Biochemist: The target is a putative restriction endonuclease domain-containing protein from Verrucomicrobiae.

Target sequence: MTSILDDPQVRQAVFPLSVQFYHQAGEMGLLSEDVELLEGTLVKKISKSPLHEWIVGWLAERLSQILGVGWLVRKEGPLTLLHSEPEPDLAVVLGALDDYRAAHPTTASLVIEVAISTLELDRQKARIYAAAGVLEYWIVRPEVSSIEVYRALSGGDYSEQILVGGPATLASKAVPGFAISVAELFQR

Starting minibinder: RKKYDVKKASDEELRAALLELAYEDIKSEFPDLDEERARKLAKEFFDENFKELAKLIRELWKR

Here is the predicted structure of the unmutated complex.
């Protein structure tokens, strides 16, 4: 399995850090707010462009239009996983706000990352999300006006990976009723 | 719990903070170790890894 440490955006750590270490270090002020823990490694997050924020907002608005009671959309909210605590651009989780008052979600139905300069890192996150039971994972790729979709979670791996672009309508299997026109997303 | 300004903290301050975190991880993973043994193990782990970890932490705060 290719390690996240092979990503050129990730500074090599000498040893893997636990989630407990990461939380405690954060509480002590040792970590900046622009980091996340991935497979025991601290990874600095990239500044977000106007296009990145627009895409996240466009998607969040459409999710909010179709999600009802029992679903929550999180923007940049952490997921507390076994060896990682990523902060995906969007995550759709079961439950309500009060369910996460004391702890972050440990999985999600759908995770969406918008990859402007982070594509290889976001691809490496697929195995992290699959191991956590995230049913569906999208990497939005504005540079090529397409979305990489990871689906069919089985045994901790995604068995389906497709690239969706052009005039296609992309419908989430994990979030019933959520569908978008890929052309509409990227025409701006 | 003590808070640090990493941009101003000395290497000794970072060493002390990181050593305490290593000790807490060891106690969590091996709760049957007494405090003396856990701190010795934390120190041994830390002596091998301090410069690389401190370097990573300082690099996270660069702008």
């Amino acid at each position: 399995m290719t390690s996240i440490l092979d990503d050129p955006q990730v500074r090599q750590a000498v040893f893997p850090l636990s989630v407990q270490f990461y939380h405690q270090a954060g509480e002590m002020g040792l970590l900046s707010e622009d980091v996340e823990l991935l497979e025991g490694t601290l990874v600095k997050k990239i500044s977000k462009s106007p296009l990145h924020e627009w895409i996240v907002g466009w998607l969040a608005e459409r999710l909010s239009q179709i999600l009802g009671v029992g679903w929550l959309v999180r923007k940049e909210g952490p997921l507390t996983l076994l060896h990682s605590e990523p902060e995906p651009d969007l995550a759709v989780v079961l439950g309500a706000l009060d369910d996460y008052r004391a702890a972050h979600p440990t999985t999600a139905s759908l995770v969406i990352e918008v990859a402007i300069s982070t594509l290889e890192l976001d691809r490496q996150k697929a195995r992290i999300y699959a191991a956590a039971g995230v049913l569906e994972y999208w990497i939005v790729r504005p540079e090529v006006s397409s979305i990489e979709v990871y689906r069919a979670l089985s045994g901790g791996d995604y068995s389906e990976q497709i690239l969706v672009g052009g005039p296609a309508t992309l419908a989430s299997k994990a979030v019933p009723g959520f569908a978008i026109s890929v052309a509409e997303l990227f025409q701006r | 719990r003590k808070k640090y300004d990493v941009k101003k903290a000395s290497d000794e301050e970072l060493r002390a903070a990181l050593l305490e975190l290593a000790y807490e991880d060891i106690k969590s993973e091996f709760p049957d170790l007494d405090e003396e043994r856990a701190r010795k193990l934390a120190k041994e782990f830390f002596d091998e890894n301090f410069k690389e970890l401190a370097k990573l932490i300082r690099e996270l705060w660069k702008r």

Structural biologist: The structures, and whether a mutation helps or hurts binding, are computed rather than measured.

Biochemist: Is the L60M design going to bind worse than the start?

Structural biologist: No, it is predicted to bind better, and becomes our reference. The start has no reliable pose, whereas M60, in helix 2, now rests against the target's L31 and V35. Flexible methionine may suit this nonpolar patch.

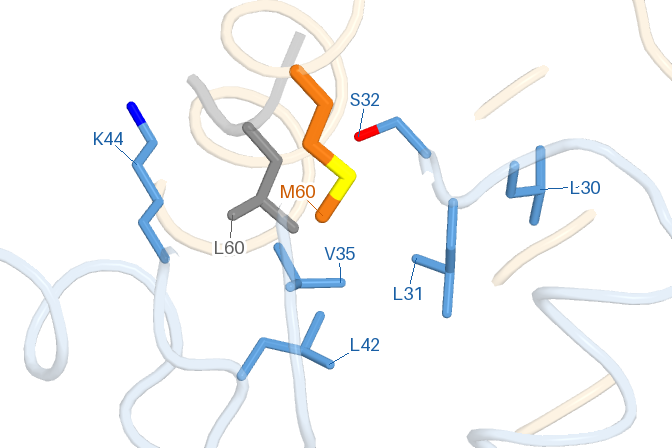
L60M near target L31, V35 and L42, with the old side chain gray, the new orange and target residues blue. Throughout, dashed lines are the polar contacts of just the one model drawn; the description keeps to bonds found in a majority of the models.

Biochemist: Would adding K3R and E24N improve the reference?

Structural biologist: Yes, a predicted improvement, so both stay. Loop residue K3 lies against target E27; R3 hydrogen-bonds to that backbone and contacts target M28 and G29. In helix 1, E24 only grazes target Q20 and Q24, while N24 hydrogen-bonds to both. Binder R1 also trades its bond to Q24 for a salt bridge with E27. Either mutation could be responsible.

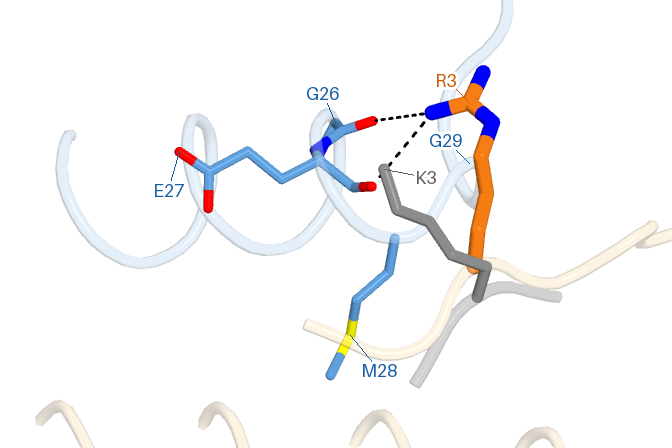
K3R beside target E27, M28 and G29.

Biochemist: With I57H and R63V, is binding tightened or loosened?

Structural biologist: Greatly loosened, in the prediction, with no dependable pose. I57, in helix 2, contacts target L30, and terminal R63 sits near the like-charged target K44. Polar histidine may suit that leucine poorly.

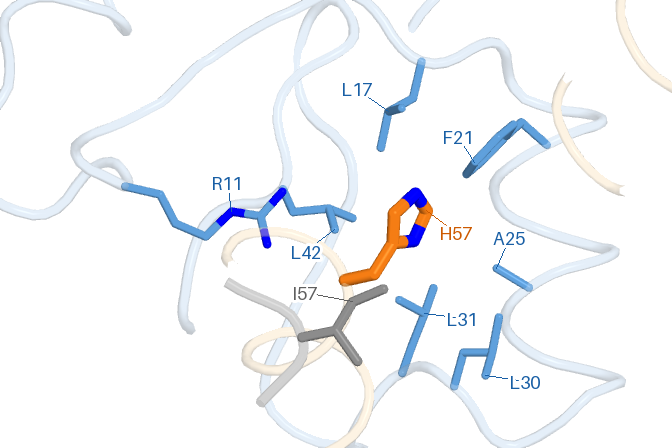
I57H laid onto the earlier pose, near target F21, L30 and L31.

Biochemist: Do L18T and L21Y make a better or worse binder?

Structural biologist: A far worse one is predicted, and it cannot be placed confidently. Both helix 1 leucines contact target F21, and L21 also meets target Q24, A25 and M28. Threonine may offer too little nonpolar surface, or tyrosine too much bulk.

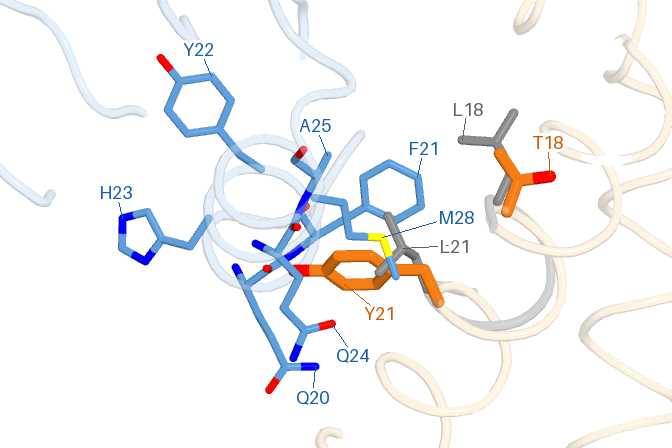
L21Y and L18T laid onto the earlier pose, near target F21, Q24 and M28.

Biochemist: Is I57A stronger or weaker than the reference?

Structural biologist: Much weaker, as modelled, again without a convincing pose. Alanine is probably too short to replace isoleucine against target L30.

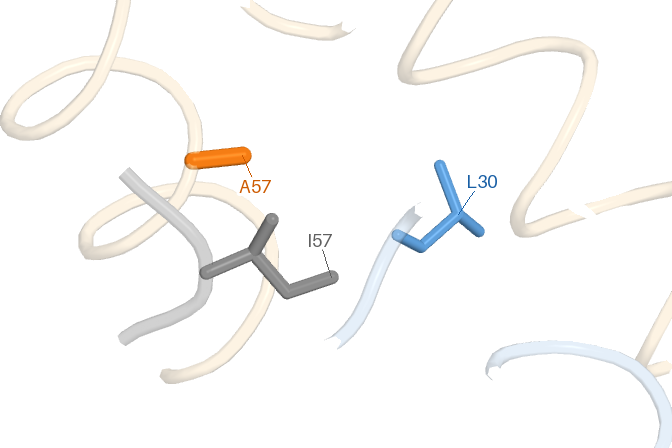
I57A laid onto the earlier pose, beside target L30.

Biochemist: Will A22I with N49H bind worse?

Structural biologist: No, better by prediction, and both carry forward. Position 22 in helix 1 still only brushes target F21, and position 49 in helix 2 still contacts target F15. Binder F50 gains contact with F21 while binder F45 leaves F15. Neither mutation can take sole credit.

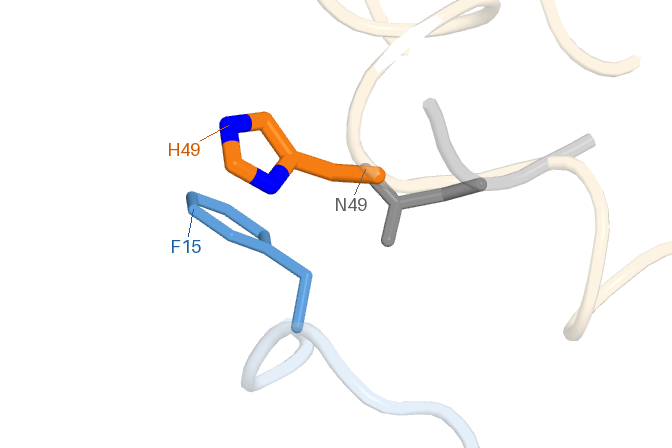
N49H beside target F15.

Biochemist: Would switching to R1L with A17V be an improvement?

Structural biologist: No, a large predicted setback. At the binder's N-terminus, leucine keeps arginine's contacts with target Q24 and M28 but loses the salt bridge to E27. In helix 1, A17 touches target L30, whereas V17 meets M28 instead.

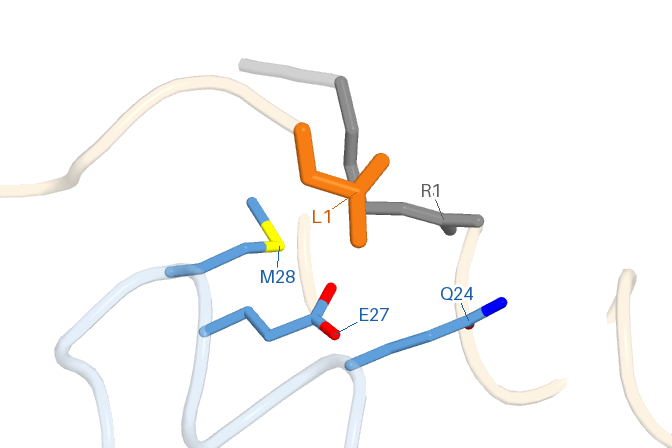
R1L near target Q24, E27 and M28, with the old binder laid onto the new pose.

Biochemist: Does A17V alone tighten or loosen binding?

Structural biologist: It sharply loosens predicted binding. Valine touches target M28 as well as L30, but binder R1 loses its salt bridge, and binder R3 its contacts with target G26 and G29. The extra bulk may displace the binder's N-terminal loop.

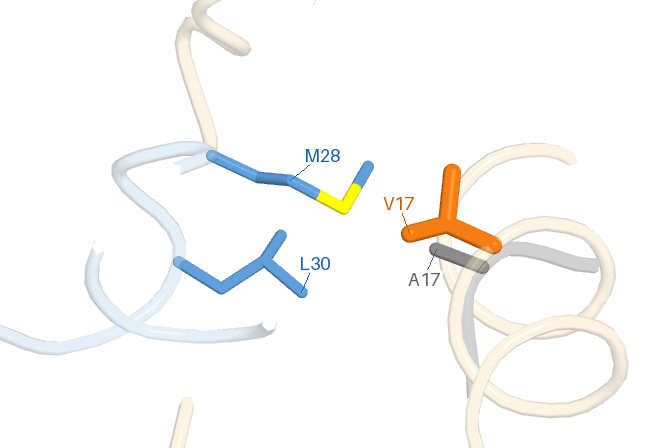
A17V near target M28 and L30, with the old binder overlaid.

Biochemist: Is the binder better or worse with R3M and K55E?

Structural biologist: Far worse, as computed. Methionine still lies against target M28 and G29 but lacks arginine's hydrogen bonds to the target backbone at G26 and E27, a plausible cause. Position 55, in helix 2, makes no consistent contact either way, though its charge reversal could matter.

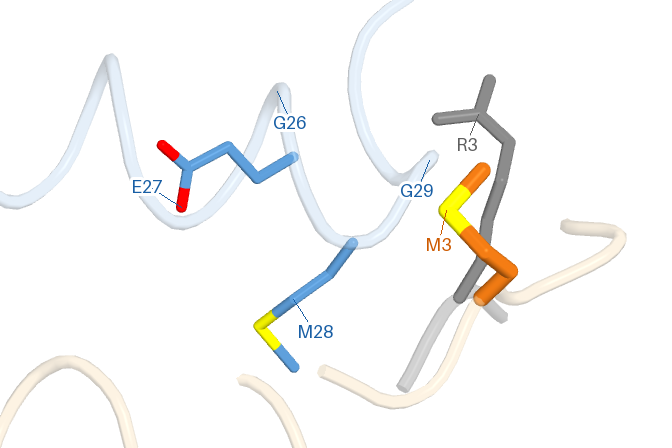
R3M beside target G26 through G29.

Biochemist: Is L14Y with I57V stronger or weaker?

Structural biologist: Much weaker in the prediction, with no trustworthy pose. L14, in helix 1, skims target L30, which binder I57 contacts more fully. Even a small trim at 57 may be costly, but the bulky tyrosine could also be responsible.

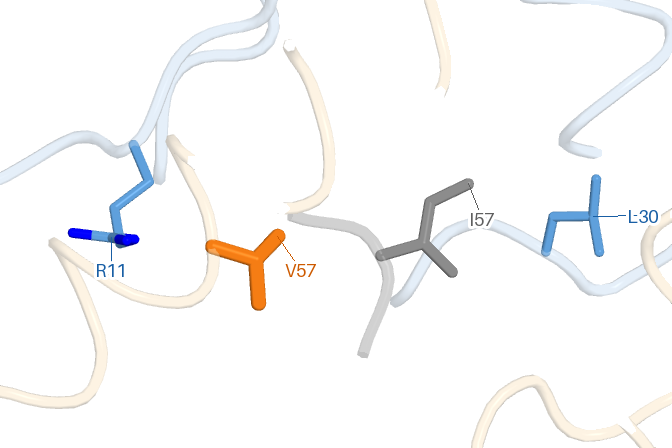
I57V laid onto the earlier pose, near target R11 and L30.

Biochemist: Are R1E and A17I going to worsen binding?

Structural biologist: Yes, predicted binding is far worse. Glutamate loses all of R1's steady contacts, perhaps repelled by target E27. I17 reaches target M28 as well as L30, and binder R3 loses its backbone partners, again suggesting crowding at 17.

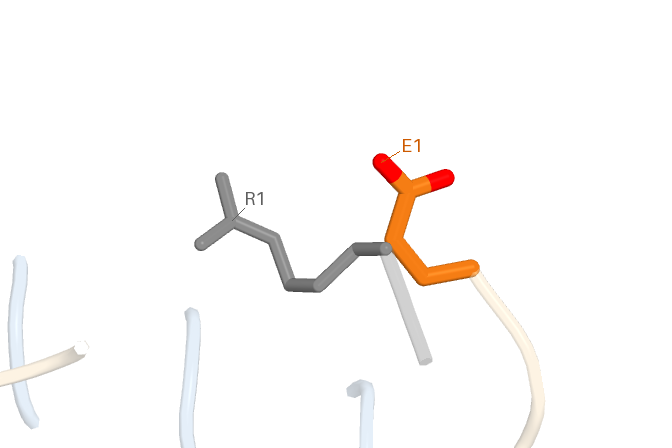
R1E with the old binder overlaid and no target residue close enough to draw.

Biochemist: Would E52S with L53R improve on the reference?

Structural biologist: No, a major setback is expected. Both are in helix 2, where position 52 has no lasting contact before or after. L53 nestles against target L17 and F21; arginine instead hydrogen-bonds to the backbone of target L42, and the pose shifts. That nonpolar patch probably accommodates a charge badly.

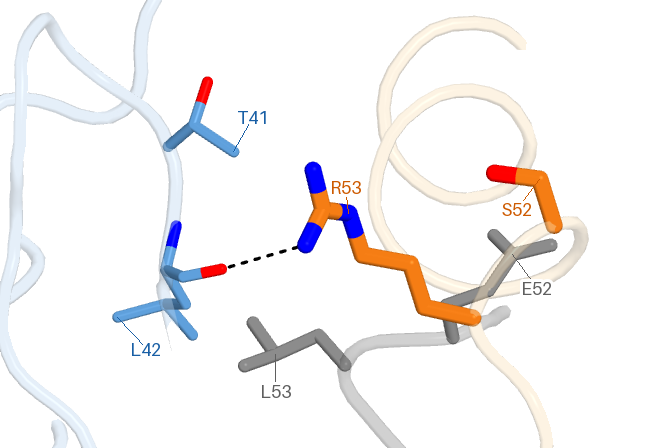
L53R and E52S with target T41 and L42, and the old binder overlaid.

Biochemist: With F50L and K55L, is binding tighter or looser?

Structural biologist: Much looser, as modelled. F50, in helix 2, contacts target F15 and F21, while neither new leucine holds any contact. Binder I57 also leaves target L30. Losing the ring from an aromatic cluster seems the likelier cause.

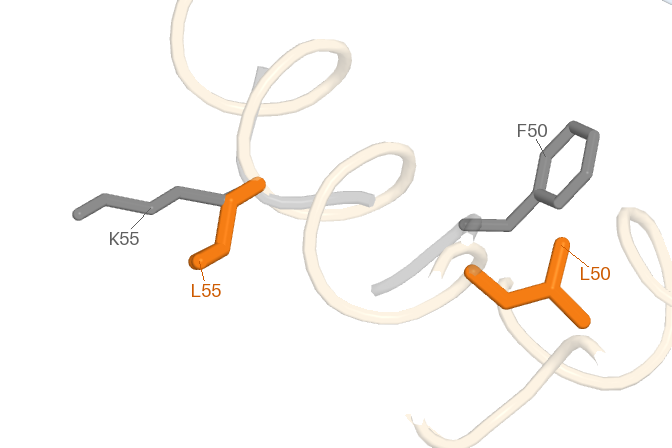
F50L and K55L with the old binder overlaid and no target residue near enough to draw.

Biochemist: Do E52Y and R63P give a better or worse binder?

Structural biologist: A worse one, by prediction. Y52 gains only a glancing touch on target F15. In this reference, R63 forms a salt bridge with target D34 and lies against K44; proline loses both, which may outweigh relief from K44's like charge.

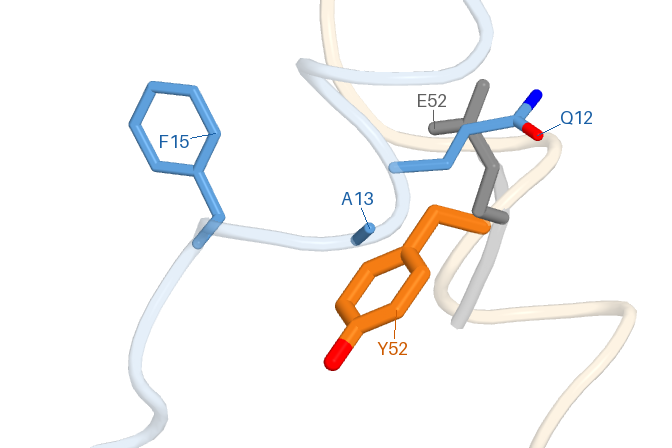
E52Y near target Q12, A13 and F15, with the old binder overlaid.

Biochemist: Is E52P with W61H stronger or weaker than the reference?

Structural biologist: Stronger, as computed, so both are kept. P52 just brushes target V14. Late in helix 2, H61 retains tryptophan's packing with target L30 and L31 but loses its hydrogen bond to the L30 backbone and its contact with target S32. Binder F45 returns to target F15. These contacts don't clearly explain the gain.

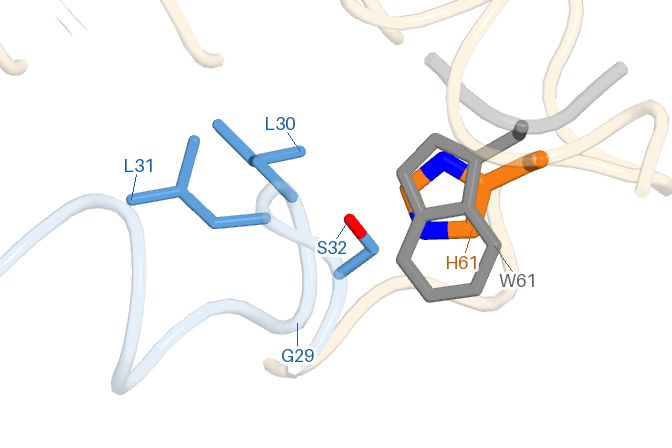
W61H beside target L30, L31 and S32.

Biochemist: Will F45Y bind worse?

Structural biologist: Yes, far worse in the prediction. Either ring at this helix 2 position contacts target F15, but binder A17 loses target L30. The added hydroxyl may be hard to accommodate, though the contacts leave the reason unclear.

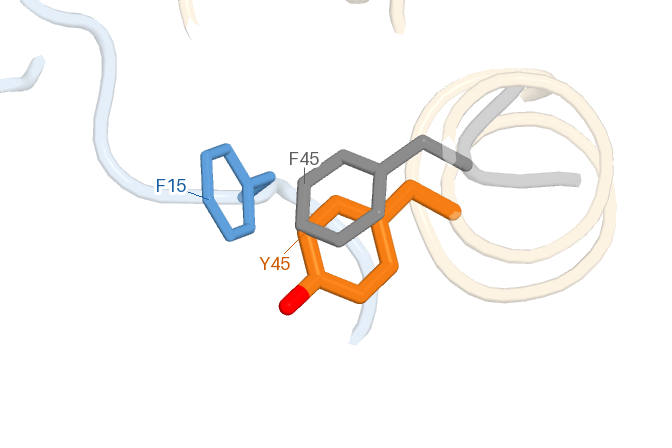
F45Y beside target F15.

Biochemist: Which design is best overall?

Structural biologist: The one carrying K3R, A22I, E24N, N49H, E52P, L60M and W61H. It is predicted to bind far better than the start, with a confidently modelled interface.

Final sequence: RKRYDVKKASDEELRAALLELIYNDIKSEFPDLDEERARKLAKEFFDEHFKPLAKLIREMHKR

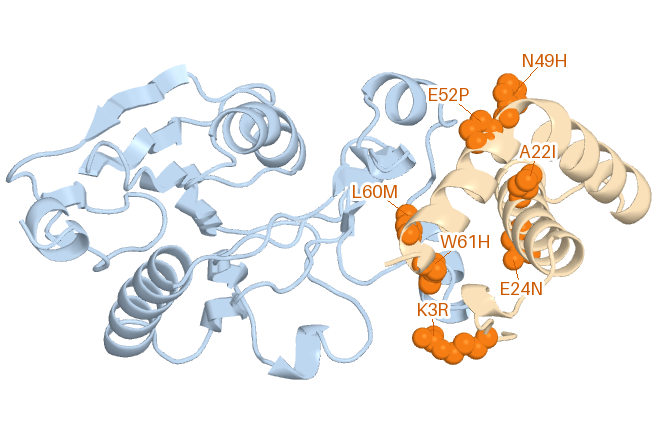
The final complex, with the target pale blue, the binder pale orange and mutated side chains as orange spheres.

Biochemist: What does this target want from a binder?

Structural biologist: The predictions favor a closely fitted nonpolar core. Binder F45, H49, F50 and L53 cover the target's F15, L17 and F21 patch, and binder L21 lies against target F21 and M28. Target L30 takes a small alanine at 17 and isoleucine at 57, while binder M60 and H61 meet target L31.

Around that core, they favor polar partners: arginines at 1 and 3 for the charge and backbone of target E27, and binder N24, D25 and S28 for hydrogen bonds around target Q20.

They argue against enlarging 17, shortening 57 or adding a hydroxyl at 45. Less certainly, since these come from paired mutations, they disfavor replacing the N-terminal arginines or the leucines at 18 and 21, removing the ring at 50, or putting a charge at 53.